# A nanobody against 7,8-dihydroneopterin aldolase

The surface this nanobody covers, on 7,8-dihydroneopterin aldolase from Actinomycetota, is built from strand edges, a short helical stretch and an exposed loop, with acidic side chains scattered among aromatic rings and prolines.

Target sequence: MTQKIQIKGLRVYGYHGVMEHERDEGQYFIIDASIKVDAKRASSTDDISNTVSYAEIAQLIADNVRHNPVNLLETLAQRIADEVLLAARPWAKSVKITVSKPDAPIDLYFDTVAVTAKAKRQS

Starting nanobody: QVQLQESGGGLVQAGGSLRLSCAASGSSSSIFRAGWYRQAPGKQRELVAVIRPKSINYADSVKGRFTISRDNAKNTVYLQMDSLRPEDTAVYYCNALMRSNLDTTYWGQGTQVTVSS

The predicted pose of the binder on its target:
């Protein structure tokens, strides 16, 4: 049995970007996370120790975005995906992370620009 | 040539209010993003507030007391400063990113704000 844990619209202030004003001033990023888990191990005992804590994962994502600025959204999205997959062992089978940058310095009308990255368990 | 002109500074008693203005001129281009910075004597310049197309952010020290806003028709950005404290005393600078050149920011000359106890 495979279940999906989703965190949608996690808004975190961070300093990622290529431009100096982005690094100096920061902006909000929006993180969507989708984690596929093997629920058979967890659901058979109704035991929180046998599943992934979405509260802990949300905090880990927020901390990742708050620190260690990078230039590219692709880099940030992959870094988050890898860290979440590692932290959600052994239950997580795959992680999909979308990072949105609604205030990207582009003079066009859009809701956001975004990048999606995935990390999968090797097995 | 883009020029930013700050105005509205002055001397005010603690608990008082001031409204700063930053007007962009010298180009038909409008402001894309603008920020207010401040620098007290002997300290580094610090961000106070930034207004972007879809968001506003404030330094923790001014949240709830200061409000940044813009008037696109006048190509002007404002900083409403309420409940002023002596520690808000500084030269306030406007910084703007213009739509015509998103790689370069412009700075104003600064306006003095002095808050007496």
């Amino acid at each position: 049995m495979t279940q999906k844990i989703q965190i949608k619209g996690l808004r975190v202030y961070g300093y990622h970007g290529v431009m100096e004003h982005e690094r100096d001033e920061g902006q909000y990023f929006i993180i969507d996370a989708s984690i596929k888990v093997d629920a058979k191990r967890a659901s058979s005992t109704d035991d929180i120790s046998n599943t992934v804590s979405y509260a802990e994962i949300a905090q880990l994502i927020a901390d990742n975005v708050r620190h260690n600025p990078v230039n590219l959204l692709e880099t940030l999205a992959q870094r988050i995906a890898d860290e979440v997959l590692l932290a959600a062992r052994p239950w997580a089978k795959s992680v999909k992370i979308t990072v949105s940058k609604p205030d990207a310095p582009i003079d066009l009308y859009f809701d956001t620009v975004a990048v999606t990255a995935k990390a999968k368990r090797q097995s | 040539q883009v020029q930013l002109q700050e105005s509205g500074g002055g001397l005010v008693q603690a608990g008082g209010s001031l409204r700063l203005s930053c007007a962009a001129s010298g180009s038909s281009s409008s402001i894309f993003r603008a920020g207010w910075y401040r620098q007290a004597p002997g300290k580094q310049r610090e961000l106070v507030a930034v207004i972007r197309p879809k968001s506003i952010n404030y330094a923790d020290s001014v949240k709830g007391r200061f409000t940044i806003s813009r008037d696109n028709a006048k190509n002007t950005v404002y900083l409403q400063m309420d409940s002023l404290r002596p520690e808000d005393t500084a030269v306030y600078y406007c910084n703007a990113l213009m739509r015509s050149n998103l790689d370069t920011t412009y700075w104003g000359q600064g306006t003095q704000v002095t808050v007496s106890s």

Structures and binding outcomes here all come from computation, not from experiment. Numbering is sequential along each chain rather than by an antibody scheme, and every edit is to the binder.

At the start, the binder's Arg33 and Arg52 formed salt bridges with target Glu25. Its Phe32, Lys54, Ser55, Arg99 and Leu102 met the target loop spanning Pro102 to Asp111, while Asn57 lay on target Tyr13 and Leu97 on target His21.

## 1. Arg33→Pro/Lys54→Ser/Asn57→Thr

With Arg33→Pro/Lys54→Ser/Asn57→Thr in place, the target was predicted to be engaged far less well than by the starting design. No reliable pose emerged. Proline cannot replace Arg33's salt bridge to target Glu25, and serine lacks Lys54's reach to the target backbone, but the edits cannot be judged separately.

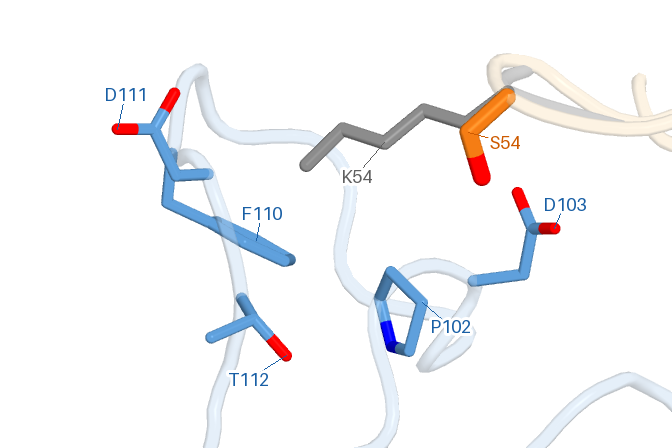
Lys54→Ser, overlaid on the earlier pose, near target Pro102, Asp103, Phe110 and Asp111, with the old side chain gray, the new one orange and target residues blue. Here and below, any dashes link polar atoms that lie close in one sampled model; some don't hold up in repeat predictions, and the text doesn't count them.

## 2. Arg52→Thr/Pro53→Asn

Arg52→Thr/Pro53→Asn probably left the binder holding less tightly, according to the prediction, and its placement was uncertain. In CDR2, Arg52 had reached target Glu25, Gly26, Gln27 and Asp103, whereas Pro53 only grazed that aspartate. Losing proline's rigidity may have mattered as much as shortening the arginine.

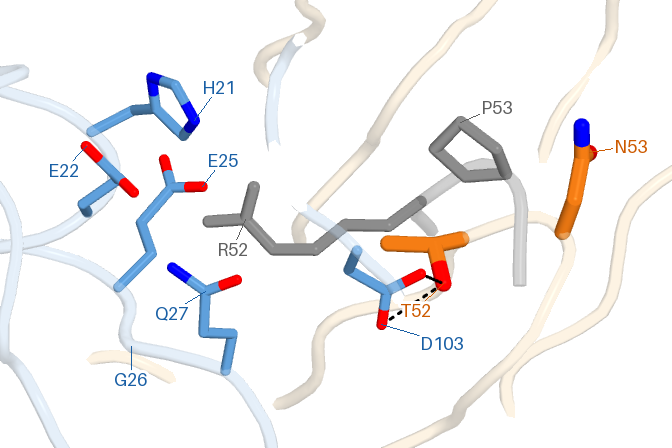
Arg52→Thr/Pro53→Asn near target Glu25, Gly26, Gln27 and Asp103.

## 3. Arg52→Leu

The Arg52→Leu variant was predicted to bind better and became the best design so far. Leucine gave up the salt bridge to target Glu25 and the hydrogen bond to Gly26, keeping only the packing against target Asp103. Binder Ser55 gained contacts with target Gln27 and Tyr28, although Lys54 and Arg99 each lost some hold. A compact nonpolar side chain may have let CDR2 settle more comfortably.

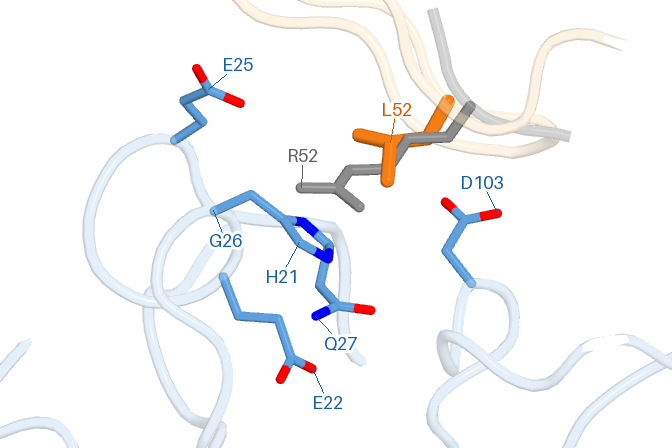
Arg52→Leu near target Glu25, Gly26, Gln27 and Asp103.

## 4. Phe32→Tyr

Phe32→Tyr seemed to hurt predicted binding badly. The CDR1 phenylalanine had rested on target Pro105, and with tyrosine no convincing complex formed. Since only a hydroxyl was added, I suspect this spot has little tolerance for extra length or polarity.

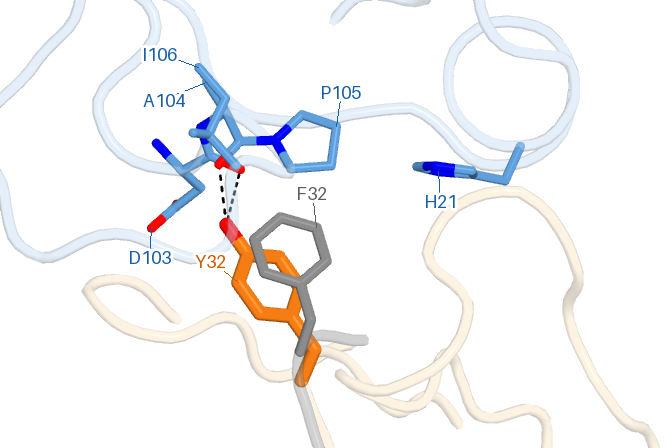
Phe32→Tyr near target His21, Pro105 and Ile106.

## 5. Lys54→Met

With Lys54→Met, the modelled grip was about as good as that of the best design so far, which stayed unchanged. Methionine lost the hydrogen bonds to the backbone of target Phe110 and Asp111, but kept the packing on Pro102 and the main-chain bond to target Asp103, against which it now also packed. The extra packing may have offset the loss.

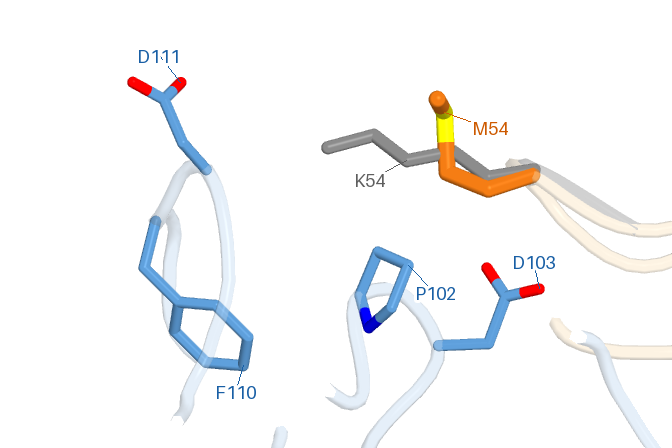
Lys54→Met near target Pro102, Asp103, Phe110 and Asp111.

## 6. Ser30→Trp/Lys54→Met/Arg99→Ile

Ser30→Trp/Lys54→Met/Arg99→Ile left the binder with much weaker predicted binding and no dependable pose. Ser30 had made no lasting contact, and Arg99 had only skimmed target Ile106 to Tyr109. Because Met54 was tolerated alone, suspicion falls on the other edits or the combination.

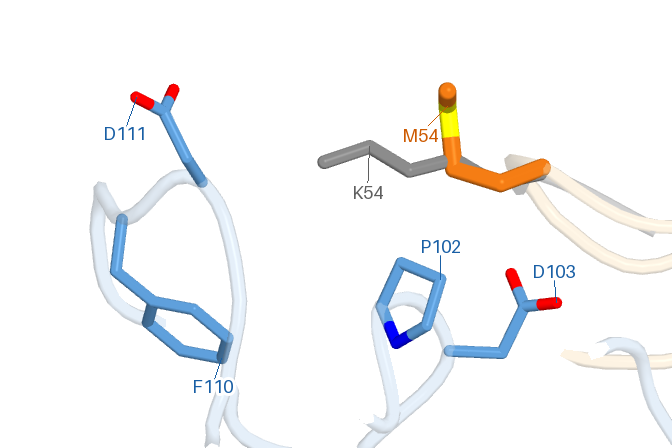
Lys54→Met beside target Pro102, Asp103, Phe110 and Asp111.

## 7. Ser30→Ala/Pro53→His/Arg99→Tyr

The Ser30→Ala/Pro53→His/Arg99→Tyr variant was computed to bind far worse and was dropped. His53 hydrogen-bonded to target Asp103 and Phe110, Tyr99 lay across Pro105 to Asp107, and Ala30 brushed Asp107. But the binder shifted, and its framework Tyr37 and Leu47 let go of target Glu25. The new loop contacts may have come at the expense of the overall fit.

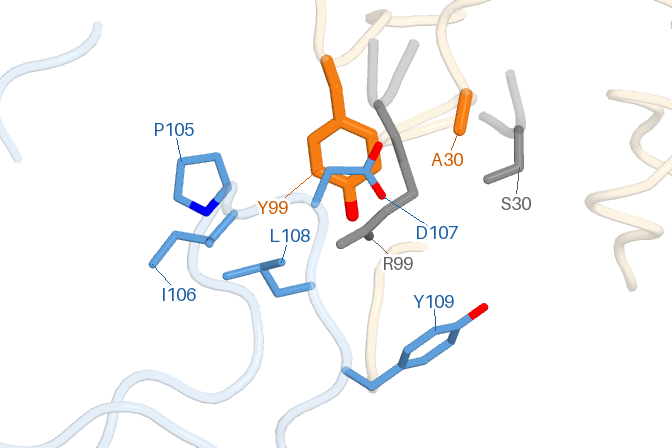
Arg99→Tyr and Ser30→Ala near target Pro105 through Tyr109.

## 8. Ser30→Met

Ser30→Met appeared neutral for predicted binding and was not retained. Neither side chain held a steady contact with the target, which suggests that this CDR1 position lies outside the working interface.

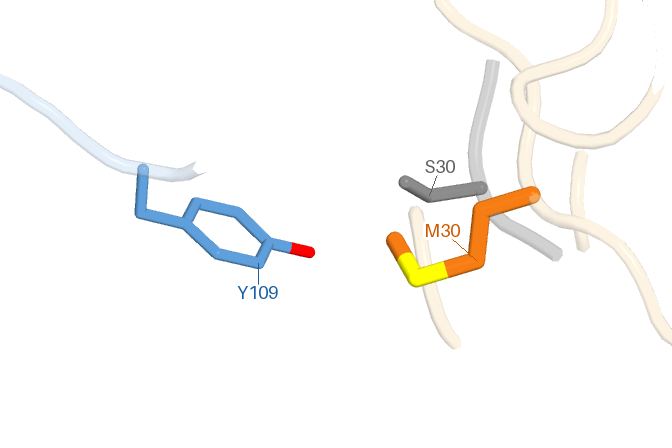
Ser30→Met with target Tyr109.

## 9. Leu52→Asp

With Leu52→Asp, the target was predicted to be held far more weakly than by the best design so far. No trustworthy pose was found. Leucine had packed against target Asp103, so a carboxylate here would probably face repulsion as well as the cost of shedding water.

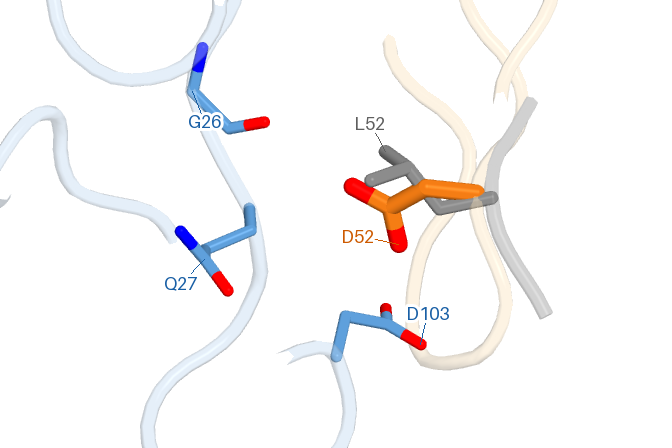
Leu52→Asp, overlaid on the earlier pose, near target Gly26, Gln27 and Asp103.

## 10. Phe32→Leu/Leu52→Glu

Phe32→Leu/Leu52→Glu probably loosened binding greatly, judging by the prediction, which failed to settle on a pose. The variant removed the ring from target Pro105 and again put an acid beside target Asp103. Either change could have been enough.

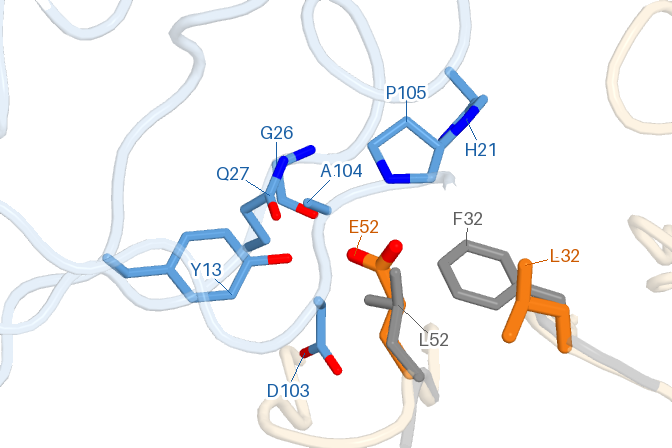
Phe32→Leu/Leu52→Glu, overlaid on the earlier pose, near target Gln27, Asp103 and Pro105.

## 11. Arg33→Lys/Asn57→His

The Arg33→Lys/Asn57→His variant had better predicted binding and was carried forward. Lys33 preserved the salt bridge to target Glu25 and added hydrogen bonds to the side chain and backbone of His21. His57 packed on target Tyr13, as asparagine had. Binder Pro53 and Arg99 gained packing, while Leu47 and Ser55 lost contacts. Lysine's new bonds are an appealing explanation, but neither edit was tested alone.

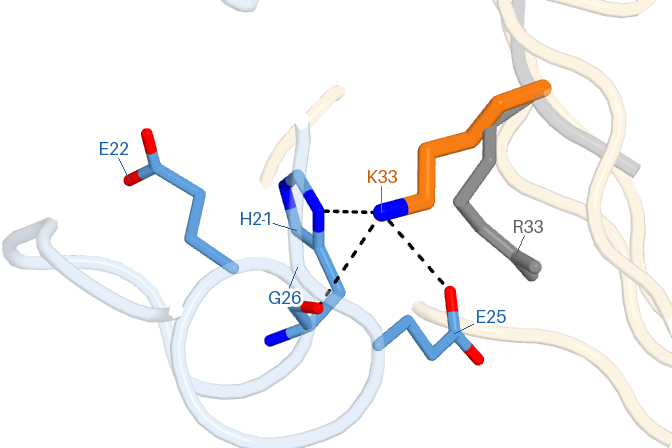
Arg33→Lys near target His21, Glu22, Glu25 and Gly26.

## 12. Phe32→Pro/Ser55→Glu/Ile56→Arg

Phe32→Pro/Ser55→Glu/Ile56→Arg looked very damaging to predicted binding, and the complex could not be placed reliably. The ring on target Pro105 was gone, and an acid replaced the serine that had hydrogen-bonded to target Asp103. Ile56 had only grazed target Tyr28, so its part is unclear.

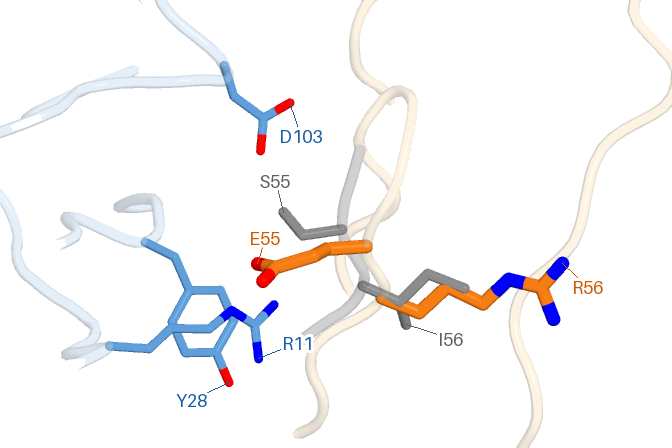
Ser55→Glu and Ile56→Arg, overlaid on the earlier pose, near target Arg11, Tyr28 and Asp103.

## 13. Leu97→Glu

With Leu97→Glu, modelled binding fell far below that of the best design so far. The CDR3 glutamate still packed on target His21 and even hydrogen-bonded to it, but it brought a negative charge close to target Glu25. Binder Arg99 also lost its packing on target Asp107. Repulsion probably outweighed the new bond.

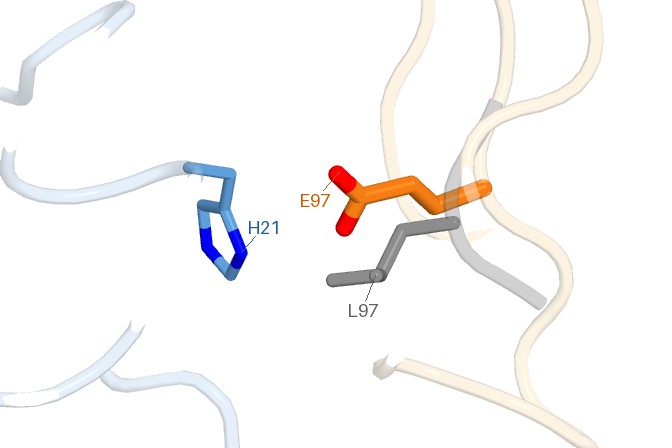
Leu97→Glu beside target His21.

## 14. Phe32→Met/Leu97→Arg/Asp103→Ser

Phe32→Met/Leu97→Arg/Asp103→Ser left the binder holding much less tightly in the prediction. Arg97 made a salt bridge to target Glu25 and a hydrogen bond to His21, but binder Lys33 lost its hold on that histidine. Met32 lay on target Asp107 instead of Pro105, and binder position 103 still only brushed target Met19. The salt bridge apparently could not make up for the displaced contacts.

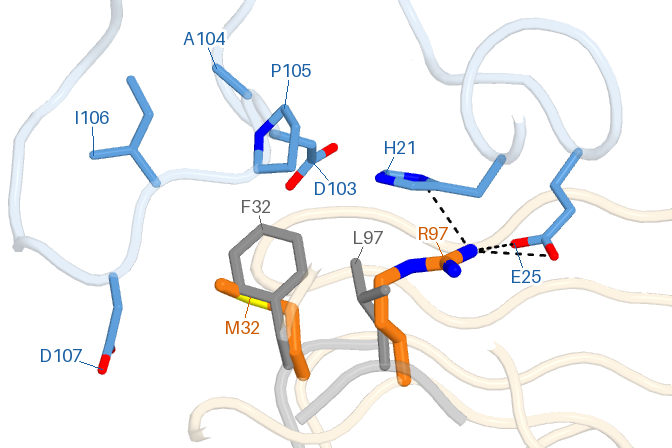
Phe32→Met and Leu97→Arg near target His21, Glu25, Pro105 and Asp107.

## 15. Lys33→Arg/His57→Asn/Asp103→Lys

The Lys33→Arg/His57→Asn/Asp103→Lys variant was predicted to bind worse and was set aside. Restored Arg33 kept the salt bridge to target Glu25 but lacked the hydrogen bonds to His21. Asn57 still met target Tyr13, and the new Lys103 scarcely reached target Met19. This agreed with variant 11, though the third edit clouds the comparison.

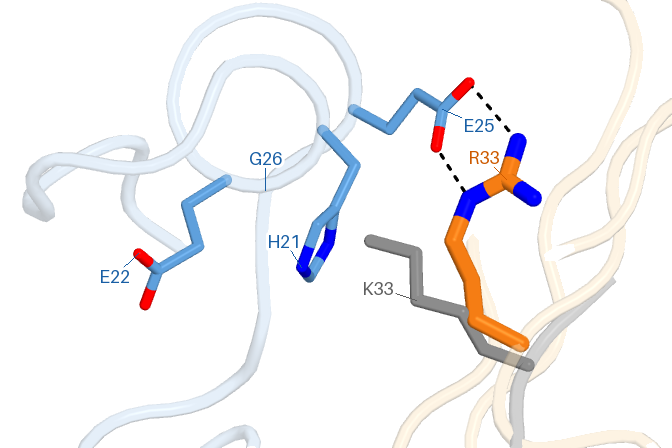
Lys33→Arg near target His21, Glu22, Glu25 and Gly26.

## 16. Leu52→His/Arg99→Leu/Leu102→Gln

Leu52→His/Arg99→Leu/Leu102→Gln seemed to cost a great deal of predicted binding. His52 gained hydrogen bonds to target Tyr13 and Gly26, but Leu99 forfeited the salt bridge to target Asp107. Gln102 traded packing on target Ile106 and Asp107 for a hydrogen bond to the Ile106 backbone. The added polar contacts may have been poor compensation for lost charge pairing and nonpolar cover.

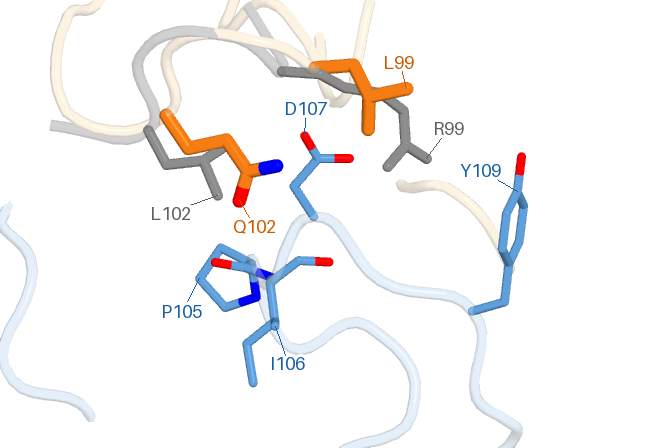
Leu102→Gln and Arg99→Leu near target Pro105, Ile106, Asp107 and Tyr109.

## 17. Phe32→Leu

With Phe32→Leu alone, the target was predicted to be engaged far less well than by the best design so far. The binder adopted a different pose, with Leu32 on target Leu86 rather than Pro105. Together with the tyrosine result, this suggests that the fit needs phenylalanine's particular flat, nonpolar shape.

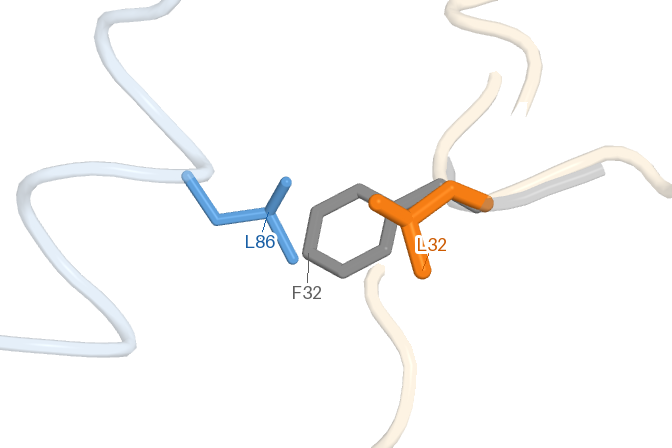
Phe32→Leu near target Leu86, with the earlier binder overlaid on the variant's pose.

## 18. Leu102→Trp

Leu102→Trp probably weakened binding, by the computed comparison. Tryptophan kept leucine's contacts with target Pro105, Ile106 and Asp107 and also reached Met19, while binder Tyr37 lost its packing on target Glu25. The larger ring may have strained the fit, but the contacts do not clearly explain the result.

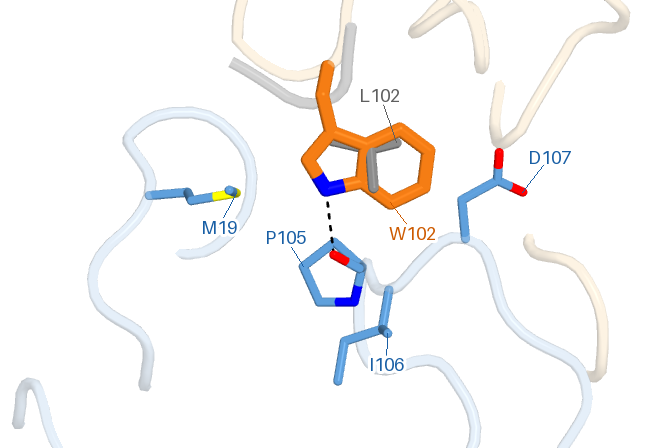
Leu102→Trp near target Met19, Pro105, Ile106 and Asp107.

## 19. Val50→Ile/Ser55→Asn/Asp103→Glu

The Val50→Ile/Ser55→Asn/Asp103→Glu variant was predicted to bind better and was kept. Asn55 retained serine's contacts with target Tyr28 and Asp103 and added a hydrogen bond to Arg11, as suits an amide that can both donate and accept. Binder Ile50 and Glu103 touched the target only lightly. Leu52 gained packing on target Gln27, while binder Lys33, Tyr37 and Lys54 each gave up a contact. Asn55 is a plausible contributor, but its effect was not isolated.

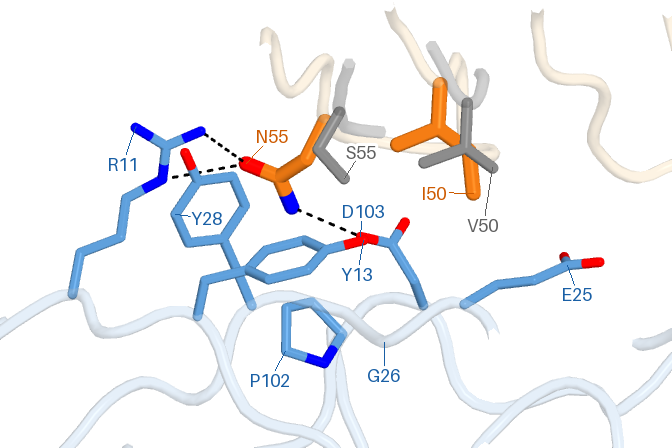
Ser55→Asn and Val50→Ile near target Arg11, Tyr13, Glu25, Tyr28 and Asp103.

## What this target wants from a binder

The best design overall was variant 19, carrying Arg33→Lys/Val50→Ile/Arg52→Leu/Ser55→Asn/Asn57→His/Asp103→Glu. Its interface was modelled with confidence, and its predicted binding was far better than at the start.

Final nanobody: QVQLQESGGGLVQAGGSLRLSCAASGSSSSIFKAGWYRQAPGKQRELVAIILPKNIHYADSVKGRFTISRDNAKNTVYLQMDSLRPEDTAVYYCNALMRSNLETTYWGQGTQVTVSS

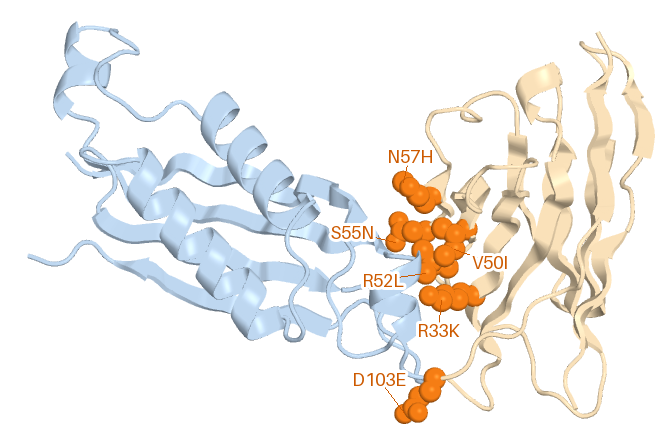
The whole final complex, with the target pale blue, the binder pale orange and side chains that differ from the start as orange spheres.

The predictions favor nonpolar side chains of the right size: Phe32 on target Pro105, Leu52 against target Gln27 and Asp103, Leu97 on target His21, and Leu102 on target Ile106 and Asp107. Around these, they favor Lys33 bridging target His21 and Glu25, Arg99 paired with target Asp107, Asn55 between target Arg11 and Asp103, and His57 against target Tyr13 and Tyr28, although these residues were only changed alongside others. Binder position 54 accepted either lysine or methionine along the target loop, and position 30 gained nothing from methionine.

They argue against replacing Phe32, even conservatively, against tryptophan at binder position 102, and against acids at positions 52 and 97, which face the target's own carboxylates. An extra hydrogen bond or salt bridge was no guarantee of better predicted binding, especially when existing contacts were disturbed.